Student: The target is crossover junction endodeoxyribonuclease RuvC from the Parcubacteria group.

Target sequence: MRILGIDPGVERVGWGLVEIGGGKMEYRGCGCITTSKNSAHHDRLARISSEISSLVRKTKPTHAVVEKLFFAKNKKTALSVAESRGTIIVTLVSNKIPIFEFTPLEVKRAITGNGRAEKRQVAWVVKNILKIKAPITSDDALDALALCLMITPQSMG

Starting minibinder: MLEILYQIRSILSNMLITLYRKLVEAKIAGTEKGKEVQKIIADIMNPLFRAHEKVQKEIDEEEAKQ

A model of the two together, with the target as the first chain:
Amino acid sequence: MRILGIDPGVERVGWGLVEIGGGKMEYRGCGCITTSKNSAHHDRLARISSEISSLVRKTKPTHAVVEKLFFAKNKKTALSVAESRGTIIVTLVSNKIPIFEFTPLEVKRAITGNGRAEKRQVAWVVKNILKIKAPITSDDALDALALCLMITPQSMG
Amino acid sequence: MLEILYQIRSILSNMLITLYRKLVEAKIAGTEKGKEVQKIIADIMNPLFRAHEKVQKEIDEEEAKQ
């Protein structure tokens, strides 16, 4: 199984790729899709869709995991991220990729046992479990890899 | 002193990795007992994360003296 994790956003969309087989999880890559604040919002969404489609063709994931949004902070940011998330979901469905969804709380609880865990603690588990030795410069990419860890062989089956 | 700190960091890391794998096993069980075990594991992991961070800070400070 090849799991594509996606951390939604408008300016930055994190992605991570993990292969699961033979009782092992293997890191396969991560990155971040970026869009310009100087572009029209609809062009930014179109770019995100295009980049996700390209990523699906290159990496051929069997499943995707997308973060559910839970915002209590900024309504304006929440709406634009929700639009990006919807764009990502439609793009994945159009490419016939099954989607799993988890909230940030669910991810933190699953990885550390604590829904209020610090991002550094989550990142530490991700890096050590996947045995990632290369530097990862994007927190969005780490968050996307954390989503991949939500998938187990039993959840597939 | 750095050698001792490195060994402590290694011990804490191995404990955290092992506890994470047990956390996953308890989650997969999908039972009320599994949820209780998850909380026990989390209560152990939390202070270990803090200890690991403290040891890393001490390592960083000692390495900066080099």

Every structure here, and every gain, loss or tie, is a computed estimate rather than a measurement.

Is the binder mutation L23Q better, worse or a tie against the start?

Tutor: Far worse, by prediction. Leu23, in the binder's first helix, rests against the target's Thr112 and Gly113. With glutamine, no reliable bound arrangement emerges, perhaps because a polar amide is costly to bury there.

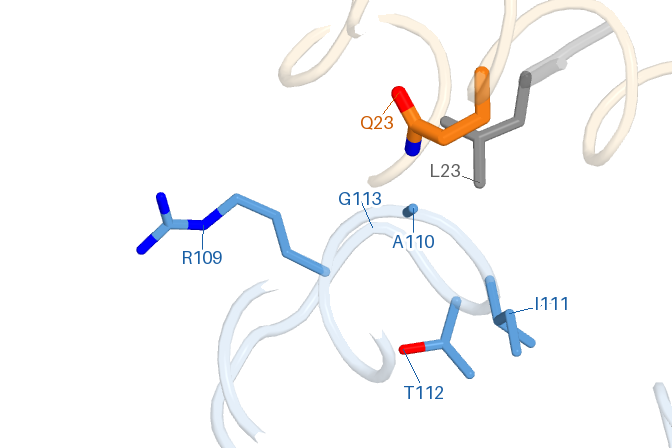
L23Q beside target residues Arg109 through Gly113, with the old side chain gray, the new one orange and the target blue. Dashes in these pictures mark polar contacts in a single prediction; a bond that most other predictions lack is treated as absent in the text.

Student: Does I17S improve the fit to the target?

Tutor: No, predicted binding worsens sharply. Ile17, in the binder's first helix, touches the target's Trp124 and Asn128. Small, polar serine probably cannot cover that surface, and the binder's placement becomes uncertain.

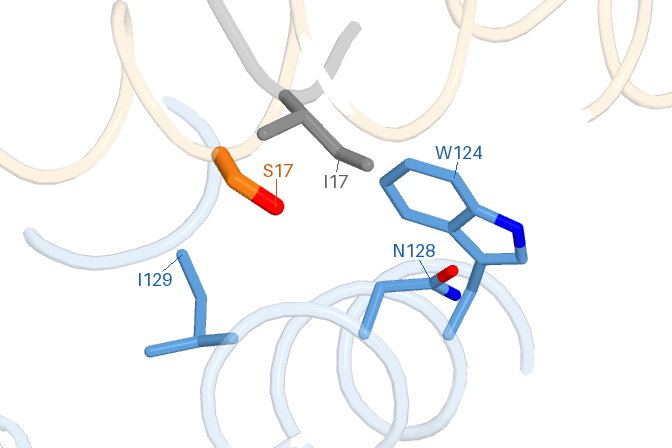
I17S with the target's Trp124, Asn128 and Ile129.

Student: Does M45K reduce affinity?

Tutor: Yes, modelled affinity falls steeply. Met45, in the binder's second helix, lies against the target's Thr112. Lysine gives no convincing complex, plausibly because it brings a charge into a nonpolar contact.

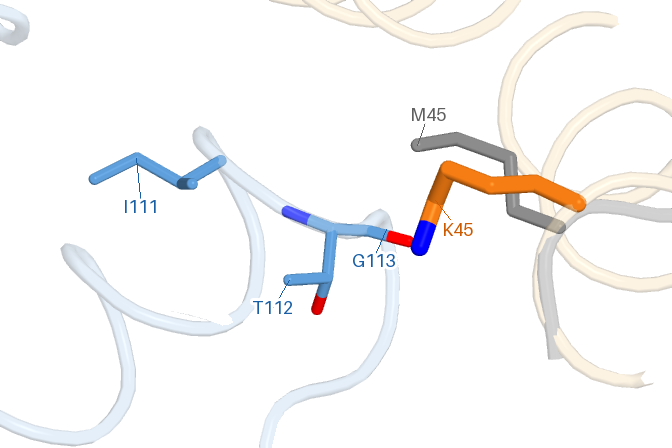
M45K overlaid on the earlier design's pose, with the target's Ile111, Thr112 and Gly113.

Student: Can N46M out-bind the incumbent, still our starting design?

Tutor: Yes, it is predicted to, and it becomes the incumbent. The binder's Asn46, in the second helix, only grazes the target's loop residue Asn114. Methionine settles against it, probably helped by its longer reach.

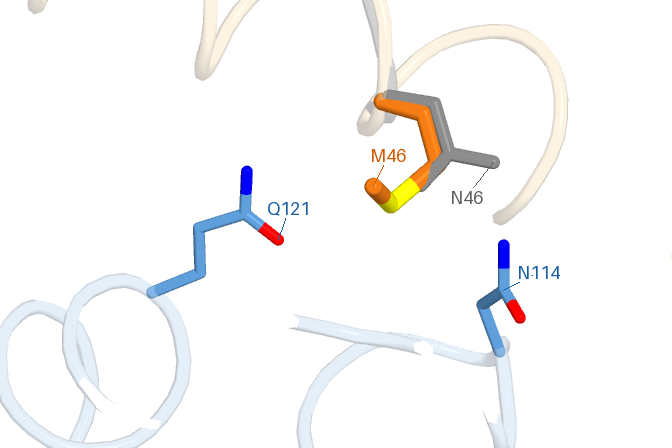
N46M with the target's Asn114 and Gln121.

Student: How would you tag Y20F: better, worse or tie?

Tutor: Much worse, in the predictions. The binder's first-helix Tyr20 nestles against the target's Ile111, Val125 and Ile129. Phenylalanine lacks only the hydroxyl, yet leaves the binder without a dependable placement. These nonpolar contacts don't explain why.

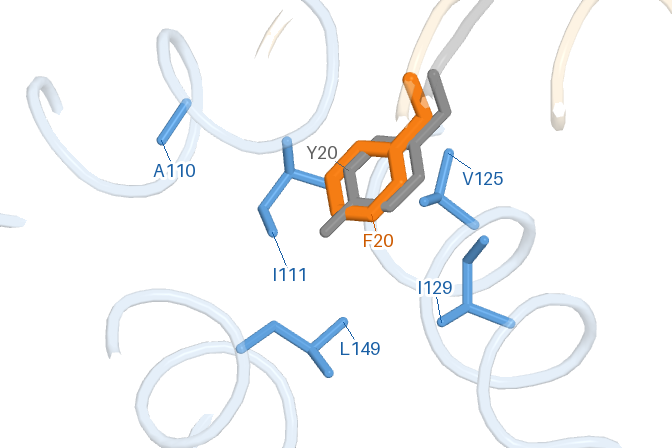
Y20F with the target's Ile111, Val125 and Ile129.

Student: Does K27R improve complementarity?

Tutor: Yes, computed binding improves, and the mutation is kept. The binder's first-helix Lys27 just brushes the target's Ala110 and Met150. Arginine makes fuller contact with the alanine, perhaps thanks to its longer, broader side chain.

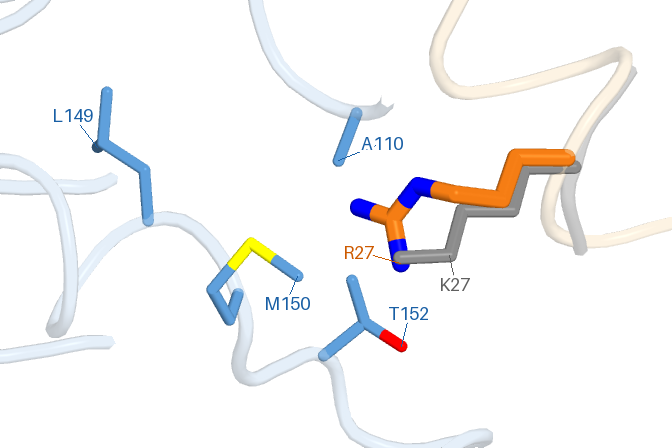
K27R with the target's Ala110, Leu149, Met150 and Thr152.

Student: Does R50K lower affinity?

Tutor: No, expected affinity stays about level, so the incumbent stands. Neither residue at this second-helix position steadily touches the target. The binder's Phe49 loses contact with the target's Trp124, at no evident cost.

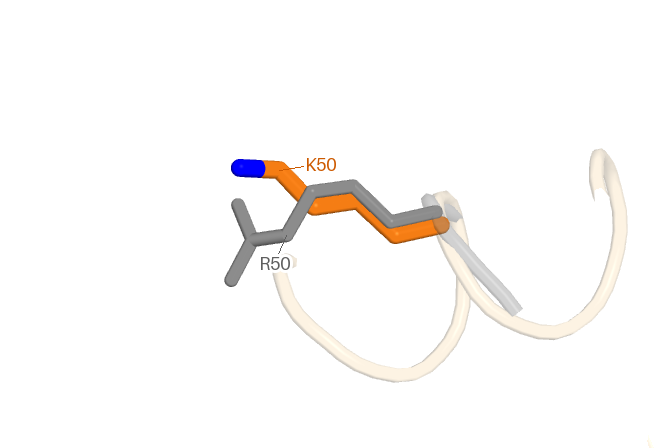
R50K, with no target residue close enough to draw.

Student: Can A42G outdo the incumbent?

Tutor: Yes, by a wide predicted margin, so it joins N46M+K27R. The binder's second-helix Ala42 presses on the target's Gly113, whereas glycine only skims that residue and neighboring Thr112. Meanwhile, the binder's Arg27 gains a hydrogen bond to the target's Met150 backbone, and the binder's Met46 reaches the target's Ala117. Removing a methyl group may let the helix sit closer.

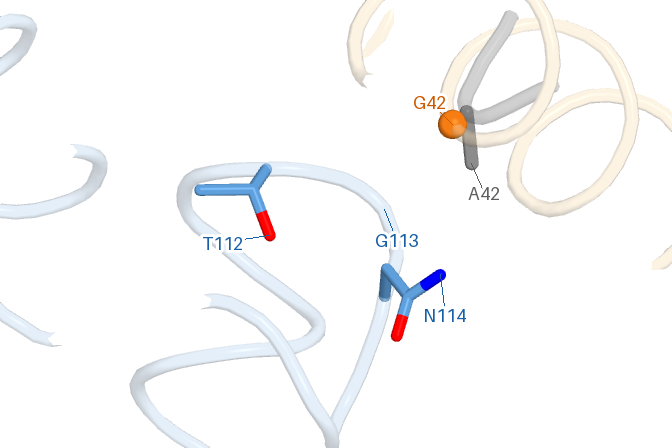
A42G with the target's Thr112, Gly113 and Asn114.

Student: Better, worse or tie for K39D?

Tutor: A predicted tie, so it is not kept. The binder's second-helix Lys39 hardly meets the target's Gly113, while aspartate forms a salt bridge with the target's Arg109. The cost of stripping water from both charges may cancel the attraction.

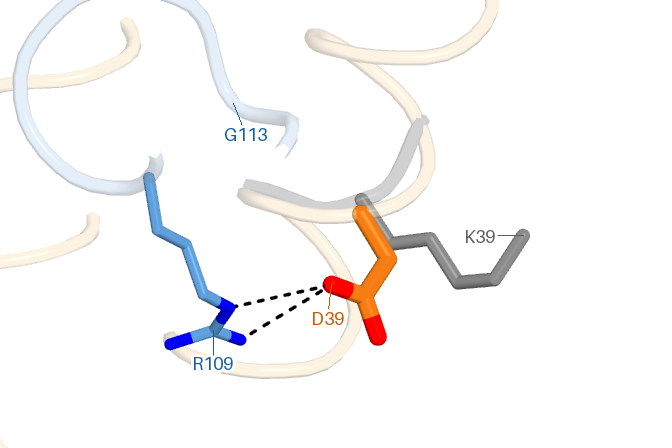
K39D with the target's Arg109 and Gly113.

Student: Does I28L make the surfaces fit better?

Tutor: No, modelled binding is essentially unchanged, and the incumbent stays. The binder's first-helix Ile28 contacts the target's Thr152 and Gln154. Leucine keeps only the former, suggesting the latter adds little.

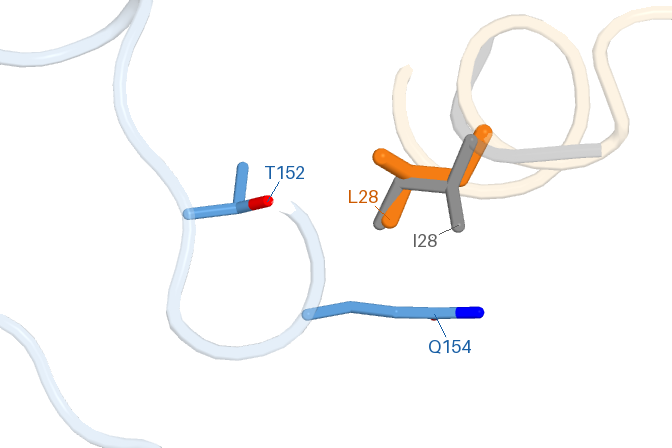
I28L with the target's Thr152 and Gln154.

Student: Does I17E weaken binding?

Tutor: Yes, it reduces predicted affinity. The incumbent's Ile17 spans the target's Trp124, Asn128 and Ile129, and glutamate retains only the last. As with serine, the likely problem is lost nonpolar coverage.

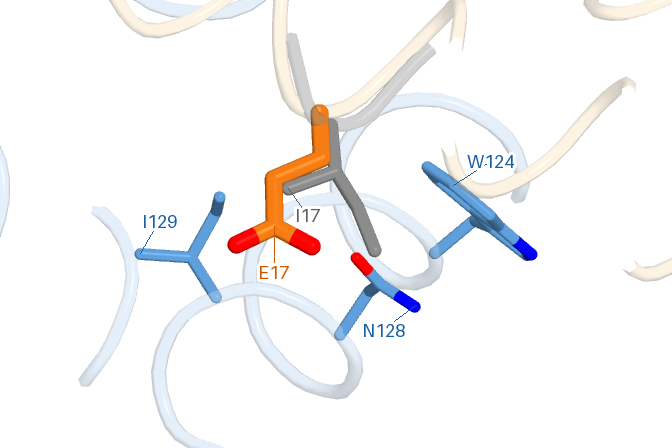
I17E with the target's Trp124, Asn128 and Ile129.

Student: Can F49K bind more tightly than the incumbent?

Tutor: No, it is predicted to fall far short. The binder's second-helix Phe49 fits among the target's Thr112, Gln121, Trp124 and Val125. With lysine, the bound structure is uncertain. A slender, charged chain presumably cannot replace the aromatic ring.

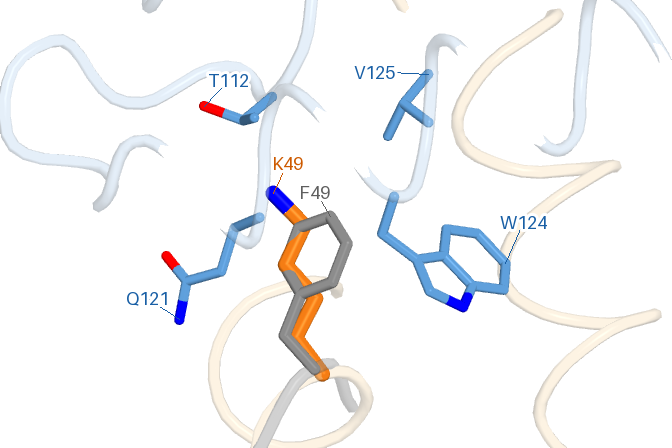
F49K overlaid on the earlier design's pose, with the target's Thr112, Gln121, Trp124 and Val125.

Student: Which tag does the I28Y trial get?

Tutor: A computed tie, leaving the incumbent in place. Tyrosine gives up isoleucine's contact with the target's Thr152, lies along its Gln154 and Ser155, and hydrogen-bonds to that glutamine's backbone. The binder's Val24 picks up the threonine. The rearranged contacts apparently bring no net benefit.

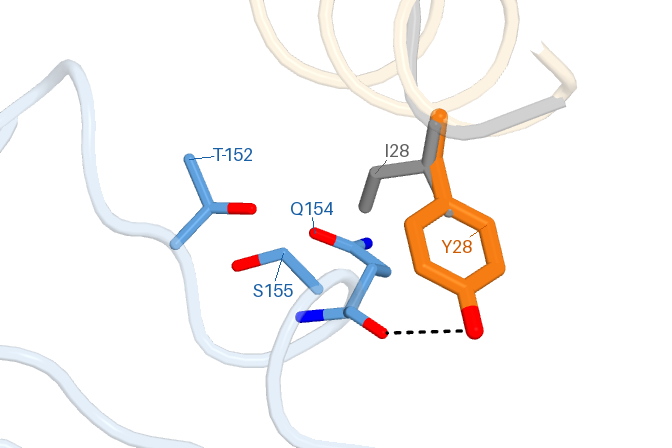
I28Y with the target's Thr152, Gln154 and Ser155.

Student: Does S13A improve complementarity?

Tutor: No, predicted binding barely moves, so serine stays. Both side chains at this first-helix position touch the target's Trp124, which suggests the hydroxyl is dispensable.

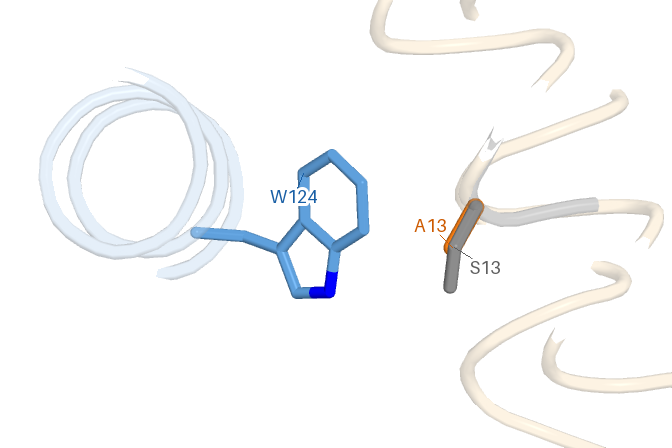
S13A with the target's Trp124.

Student: Does I28K cost affinity?

Tutor: No, expected affinity is about the same, and the incumbent remains. Like isoleucine, lysine contacts the target's Thr152 and Gln154. Its carbon chain may do the packing while its charge stays in water.

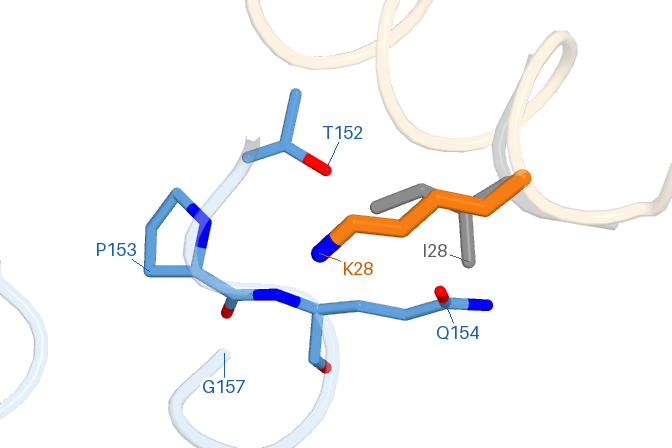
I28K with the target's Thr152, Pro153, Gln154 and Gly157.

Student: Can L23V out-bind the incumbent?

Tutor: No, it falls short in the predictions. The incumbent's Leu23 covers the target's Ile111, Thr112 and Gly113, but valine reaches only the glycine. The binder's Met46 gains contact with the threonine, evidently without making up the loss. Taken with L23Q, this suggests the site needs both length and nonpolar character.

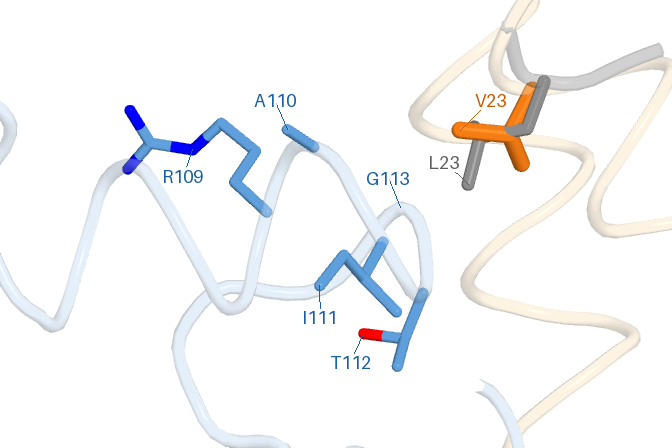
L23V beside target residues Arg109 through Gly113.

Student: Which design ranks highest overall?

Tutor: N46M+K27R+A42G, which has a confidently modelled interface and is predicted to bind far better than the start.

Its sequence: MLEILYQIRSILSNMLITLYRKLVEARIAGTEKGKEVQKIIGDIMMPLFRAHEKVQKEIDEEEAKQ

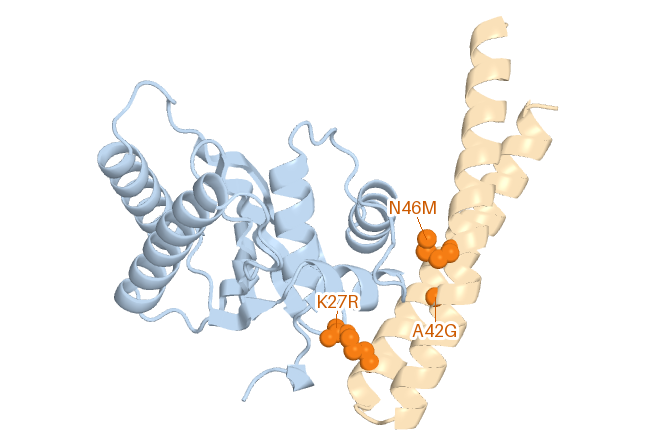
The final complex, with the target pale blue, the binder pale orange and the side chains changed by N46M+K27R+A42G as orange spheres.

Student: What does this target want from a binder?

Tutor: The predictions favor a largely nonpolar face across both helices. The binder's Ile17, Tyr20 and Phe49 together cover the target's helical patch of Trp124, Val125 and Ile129, while the binder's Leu23 and Met45 meet the target around Thr112. That means aliphatic side chains at binder positions 17 and 23, tyrosine rather than phenylalanine at 20, methionine at 45 and an aromatic ring at 49.

Around that core, they favor glycine at binder position 42 and methionine at 46, facing the target's Gly113 and Asn114 loop, and arginine at 27, reaching the target's Met150 backbone. The binder's Leu16 and His52 also touch the target's Trp124, and the binder's Glu53 pairs with the target's Arg120, but no trial tests their importance.

Binder position 28 tolerates varied side chains, and the mutations at 13, 39 and 50 make little predicted difference, even with an added salt bridge. The predictions argue against polar replacements at 17 or 23, shortening the leucine at 23, and lysine at 45 or 49.